Biochemist: The target is a DNA-binding protein from Sphingobacteriaceae: MRKLFLFLLFLSAGYIAKSQTMVLAKDAAQYVGKTVTICDSVYSTKALDKLTLINLGGAFPKELITVVINKEDLGKFTSEPSSMYIGNNICVTGLVSEFKGKPQIVITDPKQIVVK

The starting antibody Fv, with heavy (HC) and light (LC) chains numbered sequentially, is: VH: QVQLTESGPGLVAPSQSLSITCTVSGFSDTSLVVHWVRQPPGKGLEWLVVIWSNGITNYNSALKSRLSISKDNSKSQVFLKMNSLQTDDTAMYYCARESNEMYWGQGTTLTVSS VL: DIELTQSPATLSVTPGDSVSLSCRASQSVLRNLHWYQQKSHESPRLLIKYASQSMSGIPSRFSGSGSGTDFTLSINSVETEDFGMYFCQQNVVAPATFGGGTKLEIK

Predicted structure:
């Protein structure tokens, strides 16, 4: 019936496209406060008492972005994340935040990381 | 080359406890992530538990109340304990070490029978 | 827990046939799906990790595909040493789970 209905579908498509924003790890700091997907290699990891760090795009302290898994979420993983992801190319989807001037993505679900 | 060897009691009476040791050798790093998996005769694989390098564990939900896992890093050994054995716990029990590869032991058979 | 359903339960084939084995997950596992081979009286052997990454030493006739909930292991030109059981596994979301298996047997 109506061309107006088709225009509403275009608005919905635009919203869907924003939820899949791909960002280079080197540009992550520009996206603080936004949900993005970043793909890069894991160069170093560190399993600390309260969290696990997974460093993309460079080894600590030269990483481009850090994926953070808090202790309360580690039990959602079967395999140890620090051992599982090291040396792999991964894609992470999540909210970019900042810690001490550096970009990070805190994840709460193993499905936020895909090994390529 | 990485090798895993399971050793256990073979035959156990119902209601008793199982204790199986996995000895891991031939690896050069300090990471020791070990899974236990069982296979009843003629049936598929059932994942039981994992212990991480840092000691974190995750258990099969249905068996959690009867399972425990521990390790001795100095001996590269991982220990599986299962309480309150019943005849349907009869299976081949495997340990497997996870790294970039997945290395399996040959398995040890447990028979639970009167 | 994530349930993995394999089909068919049994494939009877002649050496030289090409086959596909199916694995379906009860919820998306993205690409976190692995394939194992188990020959009679042997331990499982990891063939394919993360849906499509062949492990070292695996013959090129084995390949994996799929993402989300639907996954396939393909064997092009089955050889006599390929007969046995094939299991899919997801091993990143706790607890780890296996499929029920597909038996590949000689016709």
């Amino acid at each position: 019936m109506r061309k107006l209905f088709l225009f509403l579908l275009f608005l919905s498509a635009g919203y869907i496209a924003k939820s899949q924003t791909m960002v280079l790890a080197k540009d992550a700091a520009q996206y603080v406060g936004k949900t993005v997907t970043i793909c890069d290699s894991v160069y170093s990891t560190k399993a600390l008492d309260k969290l696990t760090l997974i460093n993309l795009g460079g080894a600590f302290p030269k990483e481009l972005i850090t994926v953070v898994i808090n202790k309360e979420d580690l039990g959602k993983f079967t395999s140890e994340p620090s051992s599982m992801y090291i040396g792999n190319n991964i894609c992470v989807t999540g909210l970019v935040s900042e810690f001490k001037g550096k970009p990070q993505i805190v994840i709460t679900d193993p499905k936020q990381i895909v090994v390529k | 080359q990485v090798q895993l060897t399971e050793s256990g009691p073979g035959l156990v009476a119902p209601s008793q406890s199982l204790s199986i040791t996995c000895t891991v050798s031939g690896f050069s790093d300090t990471s020791l992530v070990v899974h236990w998996v069982r296979q009843p005769p003629g049936k598929g694989l059932e994942w039981l538990v994992v212990i991480w390098s840092n000691g974190i564990t995750n258990y099969n939900s249905a068996l959690k109340s009867r399972l425990s896992i521990s390790k001795d890093n100095s001996k590269s050994q991982v220990f599986l304990k299962m309480n309150s054995l019943q005849t349907d716990d009869t299976a081949m029990y495997y340990c497997a070490r996870e790294s970039n590869e997945m290395y399996w032991g040959q398995g040890t058979t447990l028979t639970v029978s009167s | 827990d994530i349930e993995l359903t394999q089909s068919p339960a049994t494939l009877s084939v002649t050496p030289g046939d090409s086959v596909s084995l199916s694995c379906r997950a009860s919820q998306s596992v993205l690409r976190n799906l692995h394939w194992y081979q188990q020959k009679s009286h042997e331990s499982p052997r990891l063939l394919i990790k993360y849906a499509s990454q062949s492990m070292s030493g695996i013959p090129s006739r084995f390949s994996g595909s799929g993402s989300g909930t639907d996954f396939t292991l393909s064997i092009n030109s089955v050889e006599t040493e390929d007969f046995g059981m094939y299991f899919c596994q997801q091993n990143v979301v706790a607890p780890a789970t296996f499929g029920g298996g597909t038996k590949l047997e000689i016709k």

Structural biologist: All structures and outcomes here are computed predictions, not laboratory measurements.

Biochemist: What does HC p.Trp52Phe/LC p.Val93Tyr do?

Structural biologist: The modelled interface improves, making this design the parent. In CDR-H2, HC Phe52 keeps the target's Leu74, Ser79 and Glu80, but gives up Phe77, Pro81 and a hydrogen bond to Thr78. In CDR-L3, LC Tyr93 keeps valine's packing against the target's Pro110 and Lys111, and trades a backbone bond to Thr78 for a hydrogen bond to Asp109. Neither mutation can be credited alone.

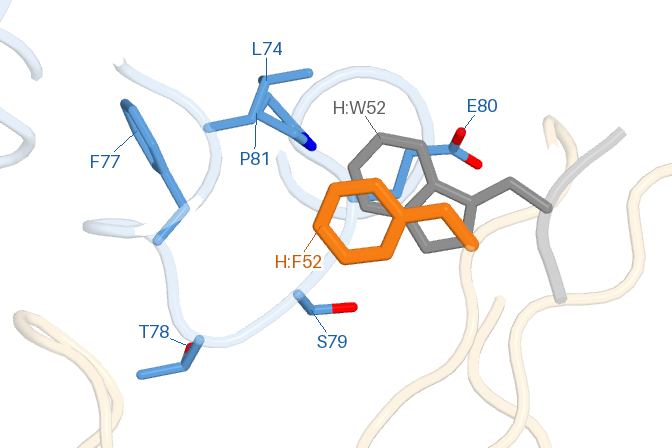
HC p.Trp52Phe beside target Leu74 and Phe77 to Pro81, with the old side chain gray, the new orange and target residues blue. The close-ups each come from a single predicted structure, whose polar contacts are dashed; the text follows the consensus of the predictions, so the two can differ.

Biochemist: And LC p.Tyr93Pro?

Structural biologist: Predicted binding is essentially unchanged, so the parent stays. Proline loses the hold on target Asp109, Pro110 and Lys111, only grazing Lys76 and Thr78. HC His35, Trp47 and Val50 now pack against target Thr78, which may compensate.

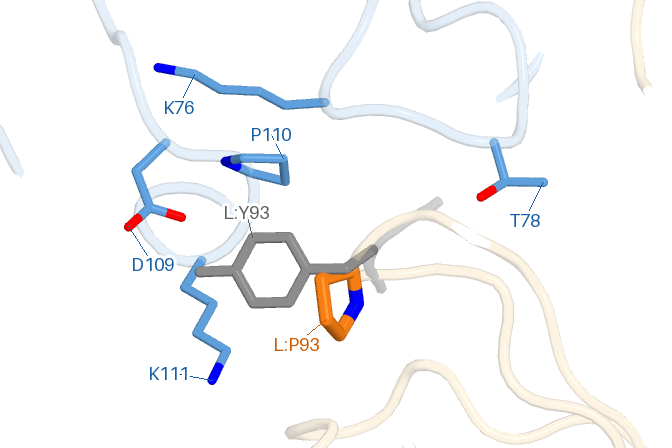
LC p.Tyr93Pro with target Lys76, Thr78 and Asp109 to Lys111.

Biochemist: How about LC p.Leu30Tyr?

Structural biologist: It is predicted to bind worse. This CDR-L1 position moves from target Lys111 to Val114, while LC Ser28 and Arg31 lose hydrogen bonds to the target. The larger ring may unsettle the loop, and leucine stays.

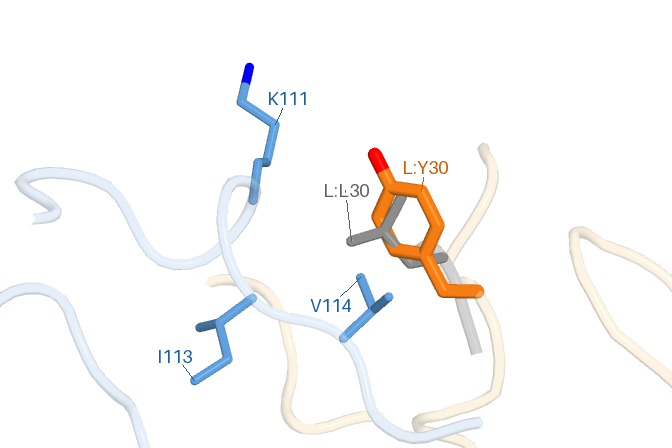
LC p.Leu30Tyr with target Lys111, Ile113 and Val114.

Biochemist: What happens with LC p.Arg31Trp/p.Tyr50Thr?

Structural biologist: The modelled interface deteriorates sharply. LC Trp31 rests on target Val114 but loses arginine's hydrogen bond to the Val115 backbone. In CDR-L2, LC Thr50 loses tyrosine's packing on Val115, and LC Gln53 releases target Lys116. Together the mutations seem to loosen the grip on the target's C-terminal strand, and neither is kept.

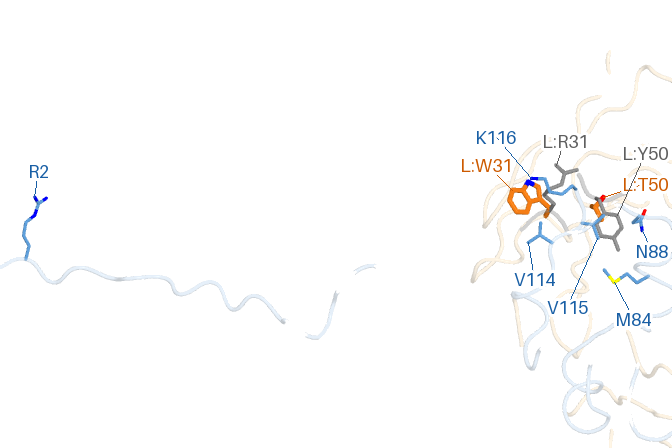
LC p.Arg31Trp/p.Tyr50Thr with target Met84, Asn88 and Val114 to Lys116.

Biochemist: And HC p.Asn58Glu/p.Ser99Thr?

Structural biologist: Predicted binding is weaker, so both are dropped. HC Glu58 still touches target Gly75 but loses asparagine's hydrogen bonds to the Gly75 and Phe77 backbone. An amide can donate to backbone carbonyls and a carboxylate cannot, a plausible cause. HC position 99, in CDR-H3, only brushes target Ser83 either way.

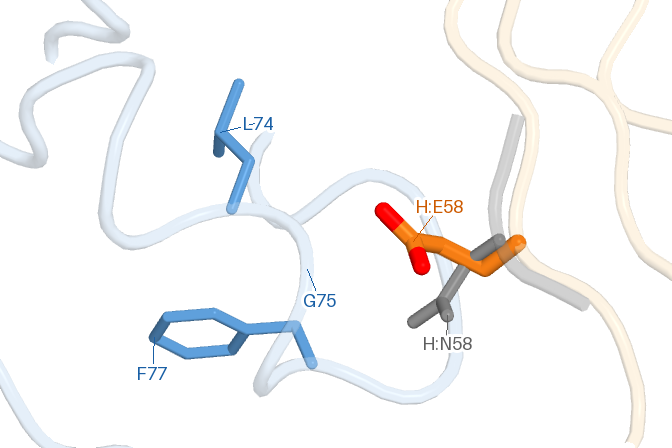
HC p.Asn58Glu with target Leu74, Gly75 and Phe77.

Biochemist: What about LC p.Tyr50Ser/p.Val92Arg?

Structural biologist: That design is predicted to bind far worse and is discarded. The two positions still contact target Val115 and Lys111, respectively, but the pose shifts. LC Ser28 and Leu30 lose target Lys111, and HC Glu98 loses its hydrogen bond to target Ser79. Arginine beside lysine may be repulsive, though removing the ring could matter as much.

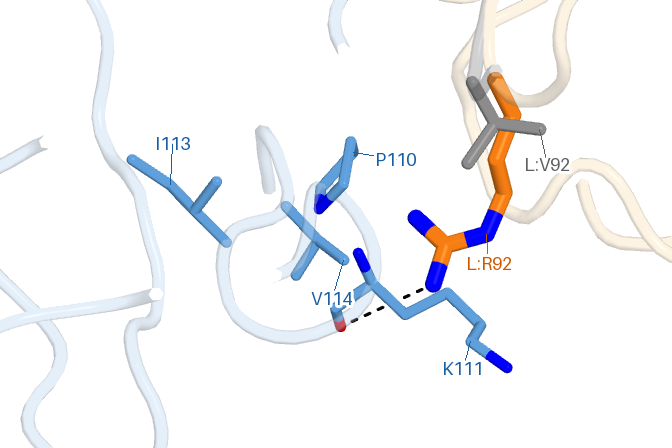
LC p.Val92Arg with target Pro110, Lys111, Ile113 and Val114.

Biochemist: How does HC p.Phe52Lys/LC p.Tyr50Ile fare?

Structural biologist: The modelled interface deteriorates, and the parent stands. HC Lys52 hydrogen-bonds to the backbone of target Leu74 and Phe77, but of the ring's packing retains only Glu80. LC Ile50 keeps target Val115, while LC Gln53 loses Lys116. The new bonds apparently do not make up for replacing two aromatics.

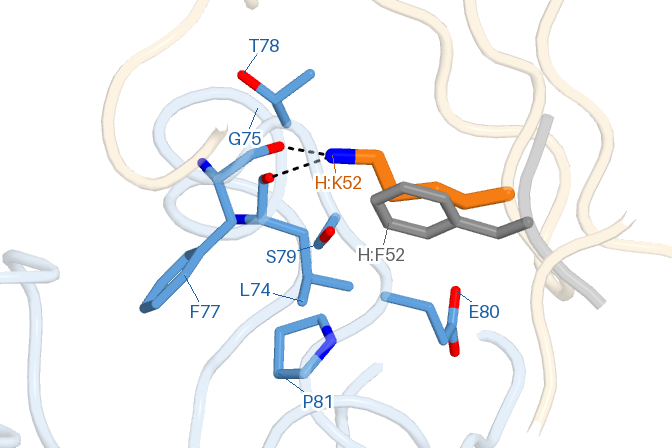
HC p.Phe52Lys with target Leu74, Gly75 and Phe77 to Pro81.

Biochemist: And LC p.Asn91Gly?

Structural biologist: Predicted binding is stronger, and this becomes the parent. Glycine gives up asparagine's packing on target Thr78 but preserves the backbone hydrogen bond to it. LC Arg31 gains contact with target Lys116, and LC Tyr50 bonds to the target's Met84 backbone. Removing the side chain may let neighbouring loops settle closer.

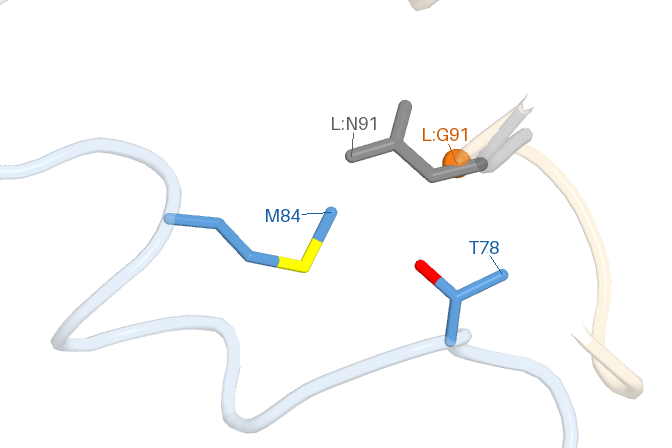
LC p.Asn91Gly with target Thr78 and Met84.

Biochemist: What does HC p.Ser31Arg change?

Structural biologist: The design is predicted to bind about as well, so serine remains. Neither side chain at this CDR-H1 position holds the target consistently. HC His35 loses its hydrogen bond to target Ser79, without evident cost.

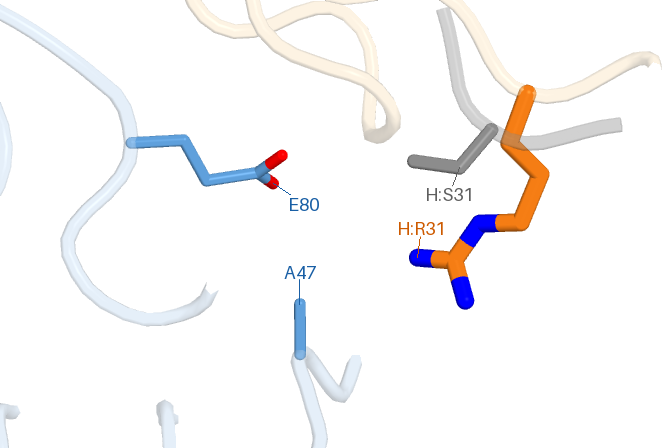
HC p.Ser31Arg with target Ala47 and Glu80.

Biochemist: And HC p.Phe52Tyr?

Structural biologist: The modelled interface holds level, and phenylalanine stays. Tyrosine keeps the same packing, adding target Pro81 and a hydrogen bond to the Ser79 backbone, while LC Arg31 loses target Lys116. The shared ring seems to matter more than the hydroxyl.

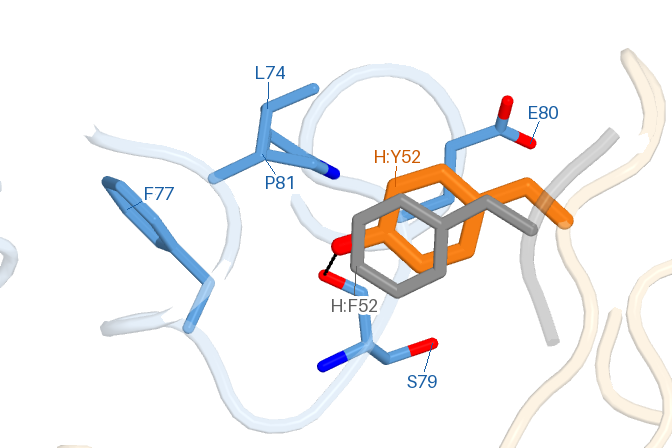
HC p.Phe52Tyr with target Leu74, Phe77 and Ser79 to Pro81.

Biochemist: What about HC p.His35Phe/LC p.Tyr93Pro?

Structural biologist: Predicted binding is much weaker, so neither carries forward. Histidine at HC 35 packs against and hydrogen-bonds to target Ser79, whereas phenylalanine makes no lasting contact. LC Pro93 again gives up target Asp109 and Pro110. Proline alone is neutral on an earlier parent, so suspicion falls on losing histidine's polar ring, or on the combination.

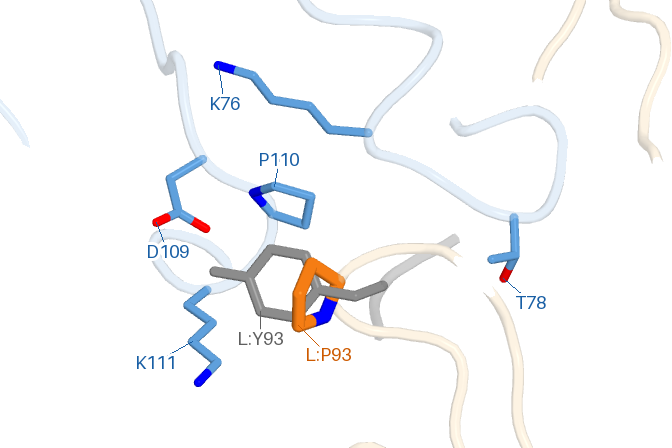
LC p.Tyr93Pro with target Lys76, Thr78 and Asp109 to Lys111.

Biochemist: How about HC p.Ile56Val/LC p.Val92Leu?

Structural biologist: This design is predicted to bind better and becomes the parent. HC Val56 adds target Leu74 to isoleucine's contact with Lys71. LC Leu92 packs against target Pro110, which valine only skims. Both plausibly refine the nonpolar fit, but their contributions cannot be separated.

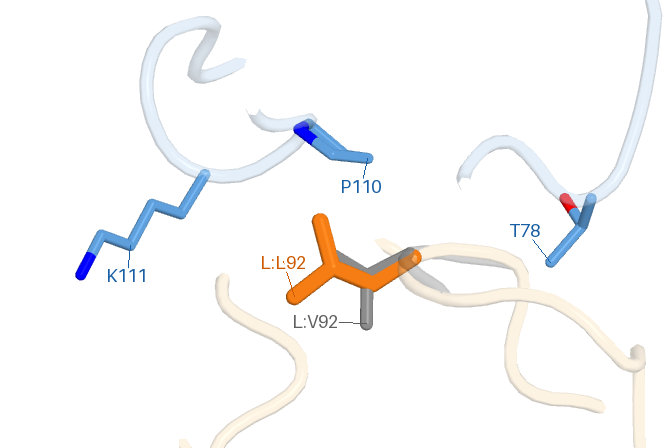
LC p.Val92Leu with target Thr78, Pro110 and Lys111.

Biochemist: And HC p.Val56Thr/p.Asn100Asp?

Structural biologist: Predicted binding hardly moves, so the parent is retained. HC Thr56, shaped like valine, keeps target Leu74 but loses Lys71. HC position 100 has no persistent target contact before or after.

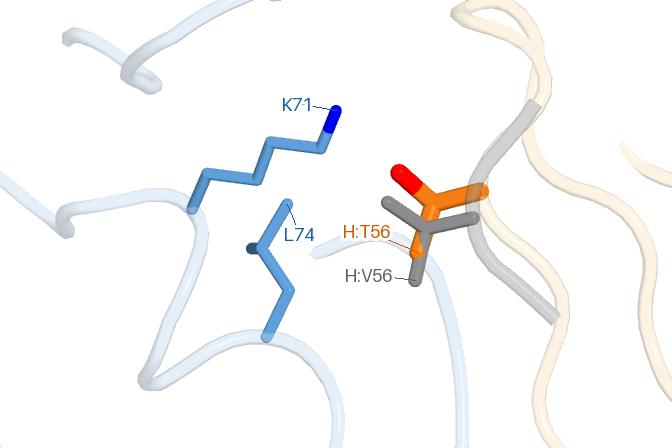
HC p.Val56Thr with target Lys71 and Leu74.

Biochemist: What does HC p.Ser53Arg do?

Structural biologist: The modelled interface is no better or worse, and serine stays. Arginine keeps the backbone bond to target Glu80, replaces serine's side-chain bond with a salt bridge, and hydrogen-bonds to target Ser82 and Ser83. The costs of desolvating and ordering a long side chain may cancel those gains.

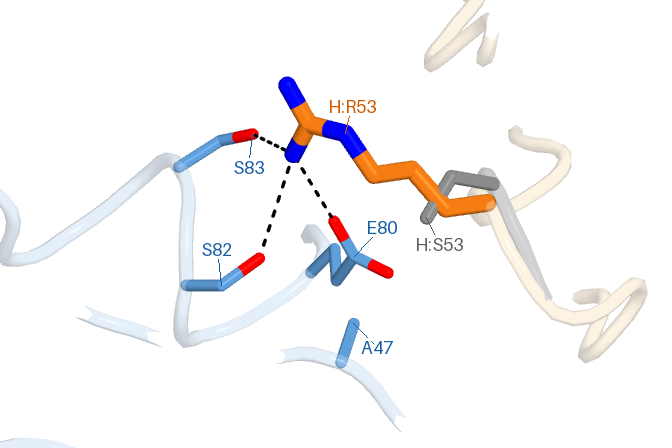
HC p.Ser53Arg with target Glu80, Ser82 and Ser83.

Biochemist: And HC p.Ser53Gly/LC p.Gly91Leu?

Structural biologist: It is predicted to bind worse and is set aside. Both positions keep their backbone bonds, to target Glu80 and Thr78 respectively, but serine's side-chain bond disappears. HC His35 and Asn54 also lose hydrogen bonds to the target. The missing hydroxyl, crowding by leucine, or both could be responsible.

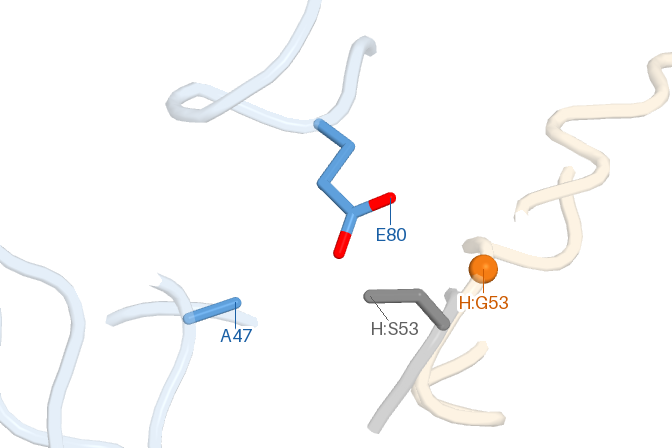
HC p.Ser53Gly with target Ala47 and Glu80.

Biochemist: Which design is best overall?

Structural biologist: The one carrying HC p.Trp52Phe/p.Ile56Val and LC p.Asn91Gly/p.Val92Leu/p.Val93Tyr. Its interface is confidently modelled, and it is predicted to bind far better than the start: VH: QVQLTESGPGLVAPSQSLSITCTVSGFSDTSLVVHWVRQPPGKGLEWLVVIFSNGVTNYNSALKSRLSISKDNSKSQVFLKMNSLQTDDTAMYYCARESNEMYWGQGTTLTVSS VL: DIELTQSPATLSVTPGDSVSLSCRASQSVLRNLHWYQQKSHESPRLLIKYASQSMSGIPSRFSGSGSGTDFTLSINSVETEDFGMYFCQQGLYAPATFGGGTKLEIK

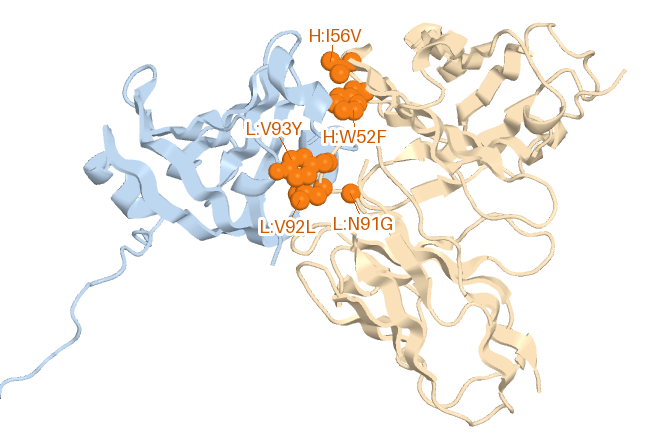
The final complex, with the target pale blue, the binder pale orange and side chains that differ from the start as orange spheres.

Biochemist: So what does this target want from a binder?

Structural biologist: Along the target's Leu74 to Glu80 stretch, the predictions favor phenylalanine or tyrosine at HC 52, valine or threonine at HC 56, and hydrogen-bonding side chains at HC His35, Ser53, Asn58 and Glu98. Glycine suits LC 91, where the backbone engages target Thr78.

Toward the target's C-terminus, they favor LC Leu92 and Tyr93 around Pro110, LC Leu30 against Lys111, and LC Arg31 and Tyr50 at Val115.

They argue against tyrosine at LC 30. With less certainty, since these mutations come in pairs, they also disfavor replacing LC Tyr50 or HC His35, bulk at LC 91, and new charges at HC 52, HC 58 or LC 92. Extra contacts alone do not ensure stronger predicted binding.